A site built from helices that mix greasy side chains with charged and polar ones poses a double problem. A binder has to cover the nonpolar surface without crowding it, and it has to offer partners to the polar groups that it cuts off from water. The target here was SigW, a bacterial ECF sigma factor of RNA polymerase, and the binder was a nanobody.

Target sequence: MLQEIDHELLLQVQARDEQAFAELRALIEPAIRRFVRRLTGGSDMEDDILQDVFIALYRNLDRVEPIEKLRPYVFGIARRRCYDELRKRKYDVVSLDEEPDEGQPFLALASDEPPHDEVTHWLLLQLEVQQAMEHLPELQRQVLIMYCEENLSYQEIADILETNVGTVKSRIHYAKRALRGMLRSVTLEAIEAALS

Starting nanobody: EVQLVESGGGLVQAGGSLGLSCSASGLFFWLSAMGWYRQAPGKQREFVARISSGGSTNYADTVKGRFTISRDNAKNTVYLQMNSLKPEDTAVYYCSSLFRGRPLYWGQGTLVTVSS

Folding the sequences together gives this model.
């Protein structure tokens, strides 16, 4: 996707060719839209956030040279816009606490014994993990999404968060550890590779 | 509703290369292990390659060194790059999502024919 951007296309975009920019946008927008949807929970603000991202990109094309800066730049804008919109909604809705760490019961089944049906076992596992991720502190949730779901590198995440790679590695480590602490042992055994 | 859709199959000459892809939806892809299986005419479906959720790979001896499985979690897609193809590689190739090491869901399959 971003690695597939032709050098010639980037040169044309840097020259402010509007059709070249539309072509670049078409190449990267699906990834950014999915990221925004994941952070915001699939809300009506998605299109507005995407428009803001690409307006900012167009106005700041010198900041995405060399091409390796493109992904962290656009994901960084998207993350900041998502965070701003989520903060507004939590303030308006709040509930005068942040999403409580126990506001939704962690999916605690009466038995640790897995269902006999593999399909049901897999479905309950996915629900458990999804609910556990919603209870993570926001930065921990975001670094897991960026690393595990969006396949962003340590360096790209470091650029997005305006920090160093060592800090990113530590944050991912503690985010995985926090998630593991929320999951039943039968779930951990089934997905250990994803969290190692 | 889990859906796995394979693509990239076709006719290729022996010694050639072909890339397969499998798009997944309706599942938490980054948690899933994924696999490729194949079934030649008149034979049982056999294991080809698998990739864990953490990226570790495993191959059948008959394809080791020639085939490469990879994944792109951002696209919910798993790939099978097939090089140095032989006529005995002719089969319908199936993508599968794995749970606890076993196939749980299957795609419809894509036909690969290797001519001599």
């Amino acid at each position: 996707m971003l690695q597939e951007i032709d050098h010639e296309l980037l040169l044309q975009v840097q020259a402010r060719d509007e059709q070249a920019f539309a072509e670049l946008r078409a190449l990267i927008e699906p990834a950014i839209r999915r990221f925004v949807r994941r952070l915001t929970g699939g809300s009506d603000m998605e299109d507005d956030i995407l428009q803001d991202v690409f307006i900012a990109l167009y106005r700041n094309l010198d900041r995405v040279e060399p091409i390796e800066k493109l992904r962290p730049y656009v994901f960084g804008i998207a993350r900041r816009r998502c965070y701003d919109e989520l903060r507004k909604r939590k303030y308006d809705v709040v509930s005068l606490d942040e999403e409580p760490d126990e506001g939704q019961p962690f999916l605690a089944l009466a038995s640790d014994e897995p269902p006999h049906d593999e399909v049901t076992h897999w479905l309950l596992l996915q629900l458990e993990v999804q609910q556990a991720m919603e209870h993570l502190p926001e930065l921990q949730r975001q670094v897991l999404i960026m690393y595990c779901e969006e396949n962003l590198s340590y360096q790209e995440i470091a650029d997005i968060l305006e920090t160093n790679v060592g800090t990113v590695k530590s944050r991912i480590h503690y985010a995985k550890r926090a998630l593991r602490g929320m999951l039943r042992s039968v779930t951990l055994e089934a997905i250990e590779a994803a969290l190692s | 509703e889990v859906q796995l859709v394979e693509s990239g199959g076709g006719l290729v000459q022996a010694g050639g290369s072909l890339g397969l892809s499998c798009s997944a939806s309706g599942l938490f892809f980054w948690l899933s292990a994924m696999g490729w299986y194949r079934q030649a005419p008149g034979k049982q479906r056999e294991f080809v390659a698998r990739i864990s959720s953490g990226g570790s790979t495993n191959y059948a001896d008959t394809v080791k060194g020639r085939f490469t499985i990879s994944r792109d979690n951002a696209k919910n897609t798993v790939y099978l790059q097939m090089n140095s193809l032989k006529p005995e590689d002719t089969a319908v190739y199936y993508c599968s999502s794995l749970f606890r090491g076993r196939p749980l869901y299957w795609g419809q399959g894509t036909l690969v024919t290797v001519s001599s």

All structures and all changes in binding were computed, and none was checked by experiment. Residues are numbered sequentially along each chain, without an antibody numbering scheme. Each variant was compared with its parent, the best design up to that point.

## Variant 1: L31F

Against the parent, L31F was predicted to leave a far poorer binder. In CDR1, L31 had rested on the target's W122 and V129, whereas the variant could not be placed reliably. A rigid aromatic ring was probably too bulky for this space.

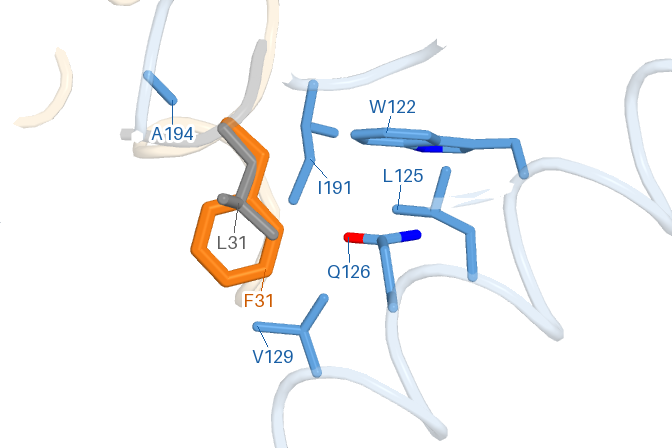
L31F laid onto the parent's pose near target W122 and V129, with the old side chain gray, the new one orange and target residues blue. These views use one predicted model apiece and draw its polar contacts as dashes; a bond that most other predictions lack is treated as absent in the text.

## Variant 2: G54L and F99L

Carrying G54L and F99L, the binder was severely impaired in predicted binding. G54 in CDR2 had grazed target A193 and A194, while F99 in CDR3 had covered E118, H121, W122, L125 and A190. No credible complex emerged, and the effects of adding bulk in one loop and removing a ring in another could not be separated.

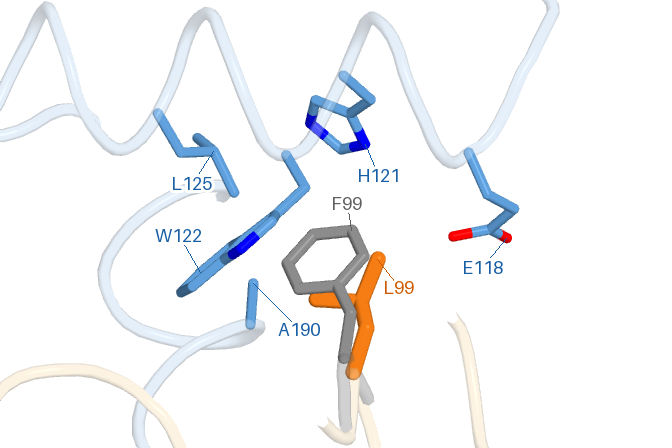
F99L beside target E118, H121, W122, L125 and A190.

## Variant 3: S53K

With S53K, the target was expected to be held far more weakly. S53 in CDR2 had sat against target A194 and hydrogen-bonded to its backbone. The lysine variant had no dependable binding geometry, perhaps because a long, charged chain could not fit so close to the helix.

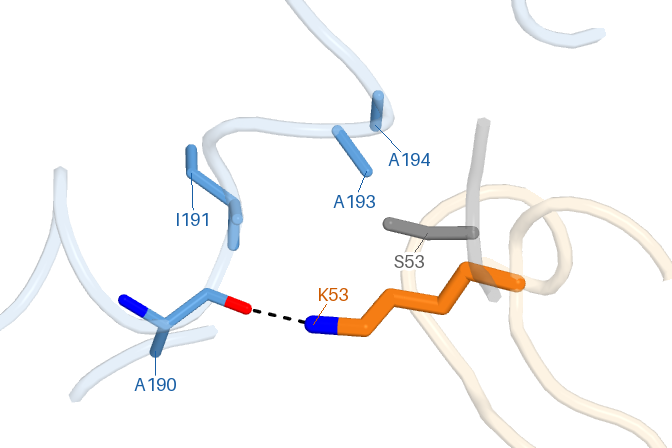
S53K near target A190, I191, A193 and A194.

## Variant 4: S53A and G54P

After S53A and G54P, computed affinity held about level, and the parent was retained. A53 lost the hydrogen bond but still touched target A194, and P54 leaned on A193. Elsewhere, the binder's F28 gained target M133 and its W30 lost A194. Either the hydrogen bond was dispensable or the new contacts made up for it.

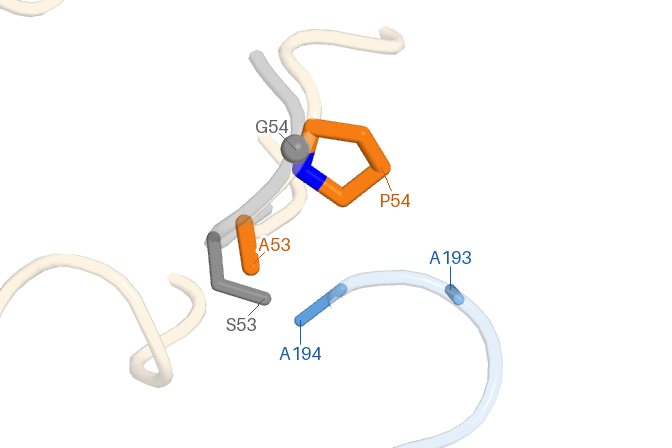
S53A and G54P beside target A193 and A194.

## Variant 5: L31I and S52T

For predicted binding, L31I with S52T was beneficial, and both were carried forward. I31 kept target V129 but exchanged W122 for Q126 and I191. In CDR2, T52 only brushed A193, as serine had. The binder's F28 also reached target M133, and its W30 reached L179. Isoleucine's earlier branch point may have seated CDR1 better, although neither mutation was tested alone.

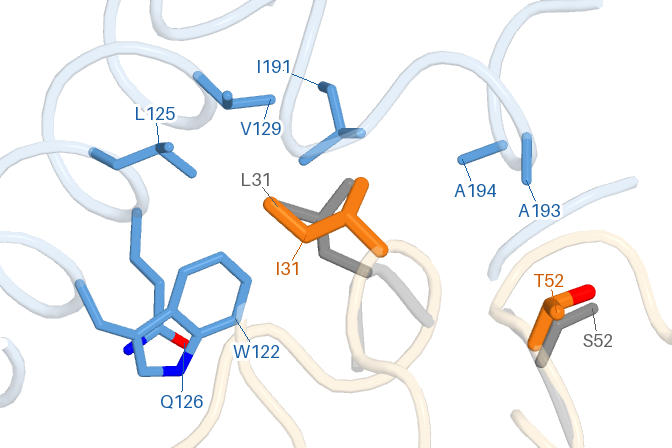
L31I and S52T with target W122, Q126, V129, I191 and A193.

## Variant 6: W30Y

W30Y was predicted to make a much poorer binder than the parent. W30 in CDR1 had nestled among target M133, C148, E149, L179, A194 and L195, and with tyrosine the placement of the binder became uncertain. A single ring presumably filled this largely nonpolar pocket less well, and might have buried a hydroxyl without a partner.

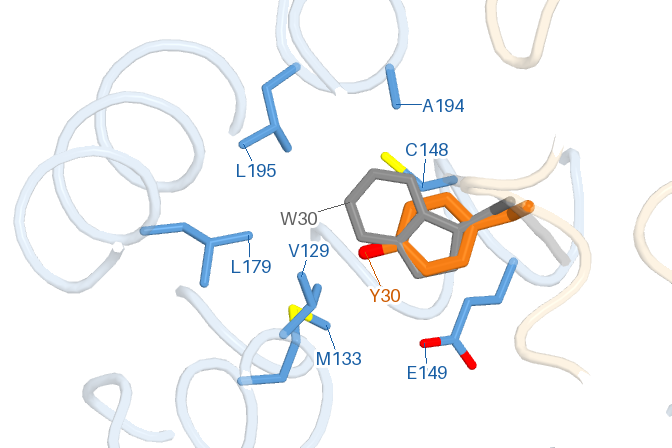
W30Y among target M133, C148, E149, L179, A194 and L195.

## Variant 7: L104P

With L104P, modelled binding was impaired. L104 in CDR3 had lain against target E118, V119 and W122, but proline kept only a glancing touch on W122. Its short ring apparently lacked leucine's reach, and may also have constrained the loop.

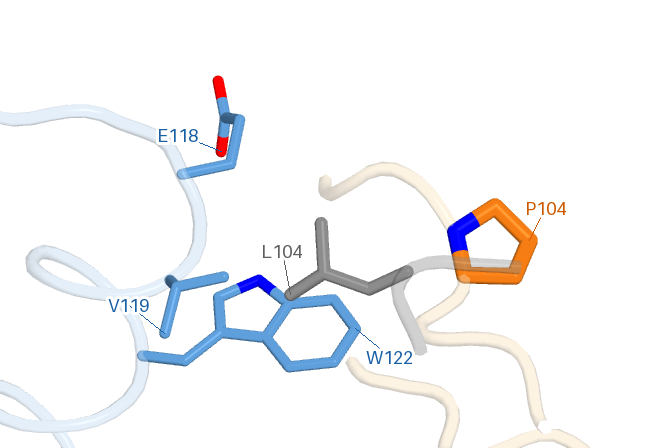
L104P beside target E118, V119 and W122.

## Variant 8: S32T

With S32T, the target was expected to be held more tightly, and this variant became the parent. S32 in CDR1 had only skimmed target W122 and Q126, whereas T32 hydrogen-bonded to Q126. The added methyl may have oriented the hydroxyl. The gain came even though the binder's F28 stopped packing against Q126 and its framework K75 lost a salt bridge to target E4.

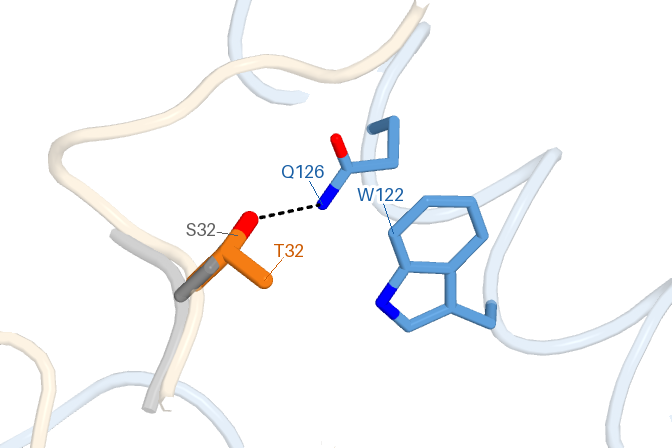
S32T beside target W122 and Q126.

## Variant 9: F28A and Y105L

As a result of F28A and Y105L, predicted affinity decreased. A28 in CDR1 kept the backbone hydrogen bond to target Q126 but gave up the ring's contacts with V129, Q130, M133 and E149. In CDR3, L105 retained W122 and lost V119. Both mutations reduced the surface covered, so either could have contributed.

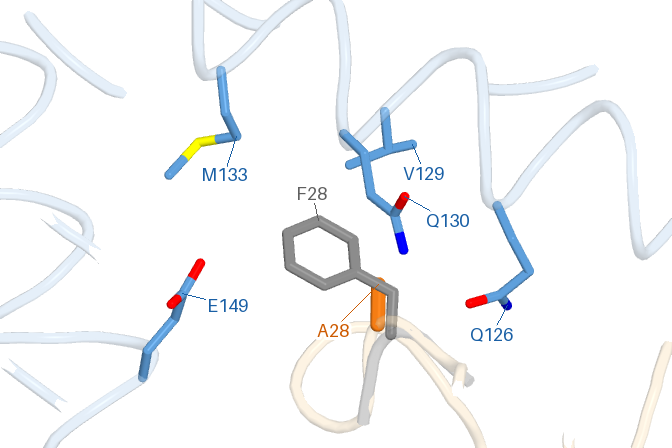
F28A near target Q126, V129, Q130, M133 and E149.

## Variant 10: S53K and Y105K

For modelled binding, S53K with Y105K was very harmful, and no trustworthy complex was obtained. Lysines replaced a serine bonded to the backbone of target A194 and a ring lying on V119 and W122. Because S53K alone had been very damaging in an earlier parent, little could be learned about Y105K.

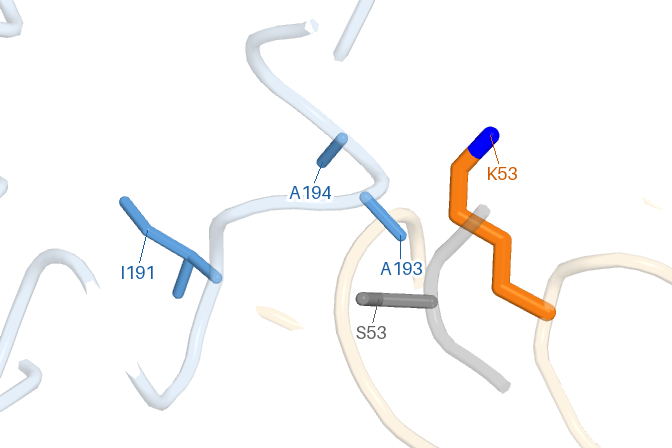
S53K near target I191, A193 and A194.

## Variant 11: G54L

Against the parent, G54L was predicted to give a poorer binder. Leucine pressed on target A193 and A194, which glycine had hardly reached, so the contacts did not explain the loss. Added contact was no guarantee of a better design.

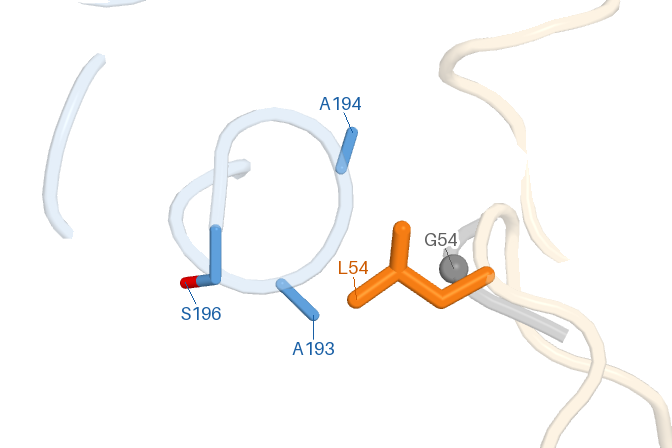
G54L beside target A193, A194 and S196.

## Variant 12: F99L

Carrying F99L alone, the binder was impaired in computed binding. In this parent F99 touched target E118, H121 and W122, and leucine lost H121. A flat ring probably suited these aromatic neighbours better than a smaller aliphatic chain did.

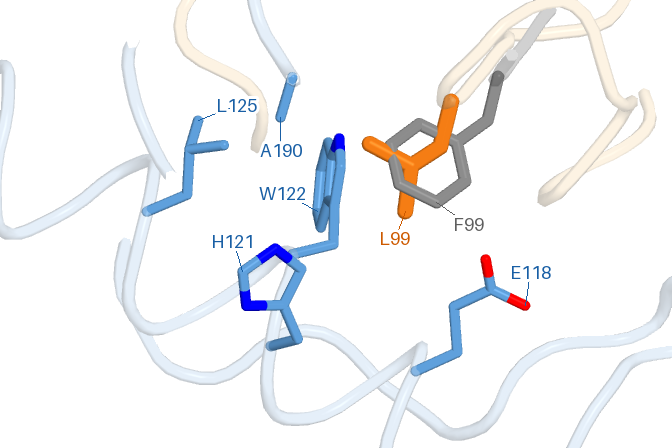
F99L with target E118, H121, W122, L125 and A190.

## Variant 13: F99W and Y105W

With F99W and Y105W, the target was expected to be held more tightly, and both were kept. W99 retained target E118, H121 and W122 and reached L125 and A190, as F99 had in the starting design. W105 lay on V119 and W122, just as tyrosine had, and the binder's K75 recovered its salt bridge to E4. Broader rings plausibly covered more surface, but the gain could be credited only to the pair.

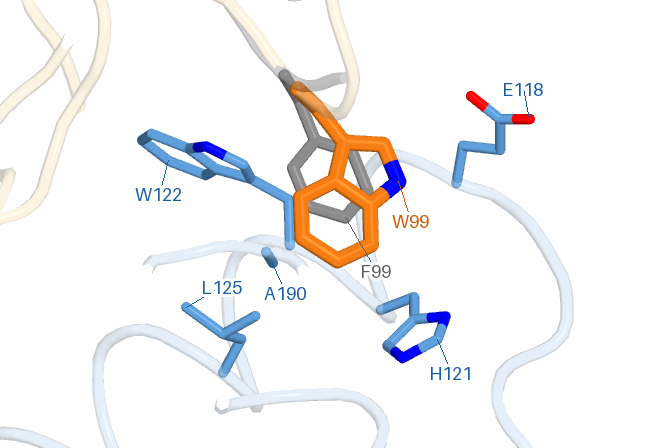
F99W among target E118, H121, W122, L125 and A190.

## Variant 14: W30F and S53M

As a result of W30F and S53M, predicted affinity fell sharply, and the binder had no convincing placement. Phenylalanine lacked the indole's breadth and the NH that could hydrogen-bond to target E149. Methionine put a long chain where serine had bonded to A194. Both mutations echoed earlier losses at these positions, but neither was isolated.

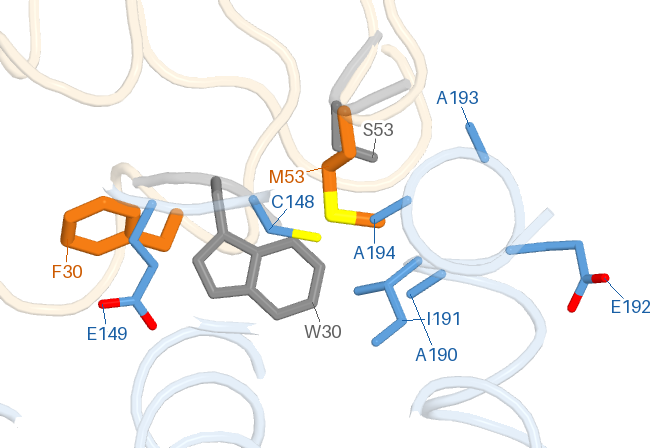
W30F and S53M laid onto the parent's pose near target C148, E149, A193 and A194.

## Variant 15: L27F and S97A

For predicted binding, L27F with S97A was very harmful. F27 in CDR1 kept target W122 and added Q126, while A97 in CDR3 lost serine's faint contact with W122. The binder's F28 also lost target E149, and its W30 lost L179. CDR1 may have shifted, though these modest changes did not clearly account for so large a drop.

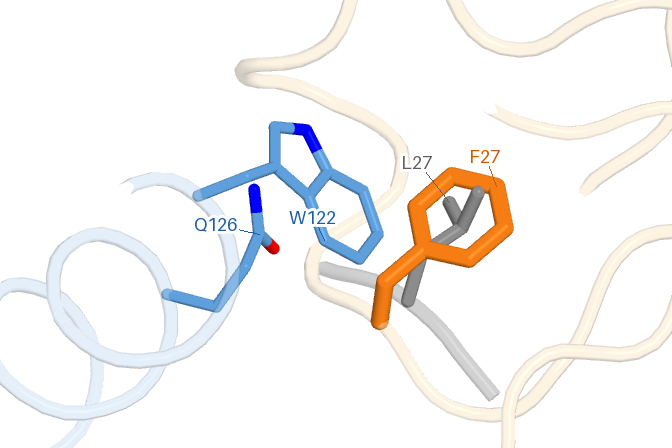
L27F beside target W122 and Q126.

## The resulting design

The best design was variant 13, which carried L31I, S32T, S52T, F99W and Y105W and was predicted to bind far better than the starting nanobody.

Final sequence: EVQLVESGGGLVQAGGSLGLSCSASGLFFWITAMGWYRQAPGKQREFVARITSGGSTNYADTVKGRFTISRDNAKNTVYLQMNSLKPEDTAVYYCSSLWRGRPLWWGQGTLVTVSS

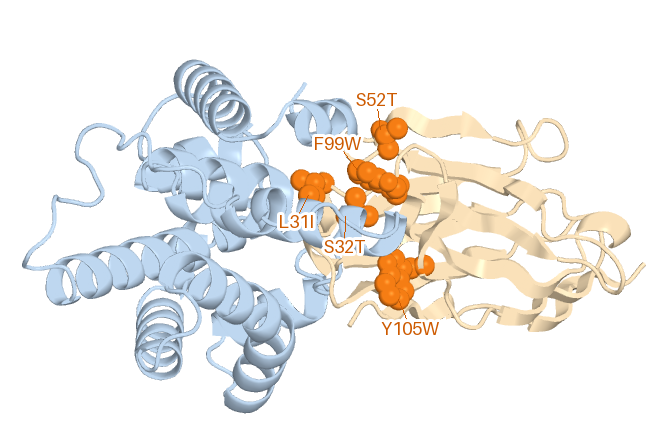
The final complex, with the target pale blue, the binder pale orange and the side chains that differ from the start as orange spheres.

## What the target wanted

In CDR1, the predictions favored tryptophan at 30, filling the pocket around target M133, L179 and L195 and hydrogen-bonding to E149. Beside it they favored phenylalanine at 28, a branched aliphatic residue at 31 against V129 and I191, and threonine at 32 to pair with Q126. In CDR3, they favored large aromatics at 99 and 105 and leucine at 104, gathered around target W122.

CDR2 did best with small residues at 53 and 54, close to target A193 and A194. Polar contacts completed the modelled interface but were never mutated: the binder's R102 paired with target E118, and framework residues 72 to 75 engaged E4, R34 and the stretch from C148 to N151.

The predictions argued against a smaller ring at 30, a ring at 31, long chains at 53, leucine at 54 or 99, and proline at 104. They also disfavored the pairs F28A with Y105L and L27F with S97A.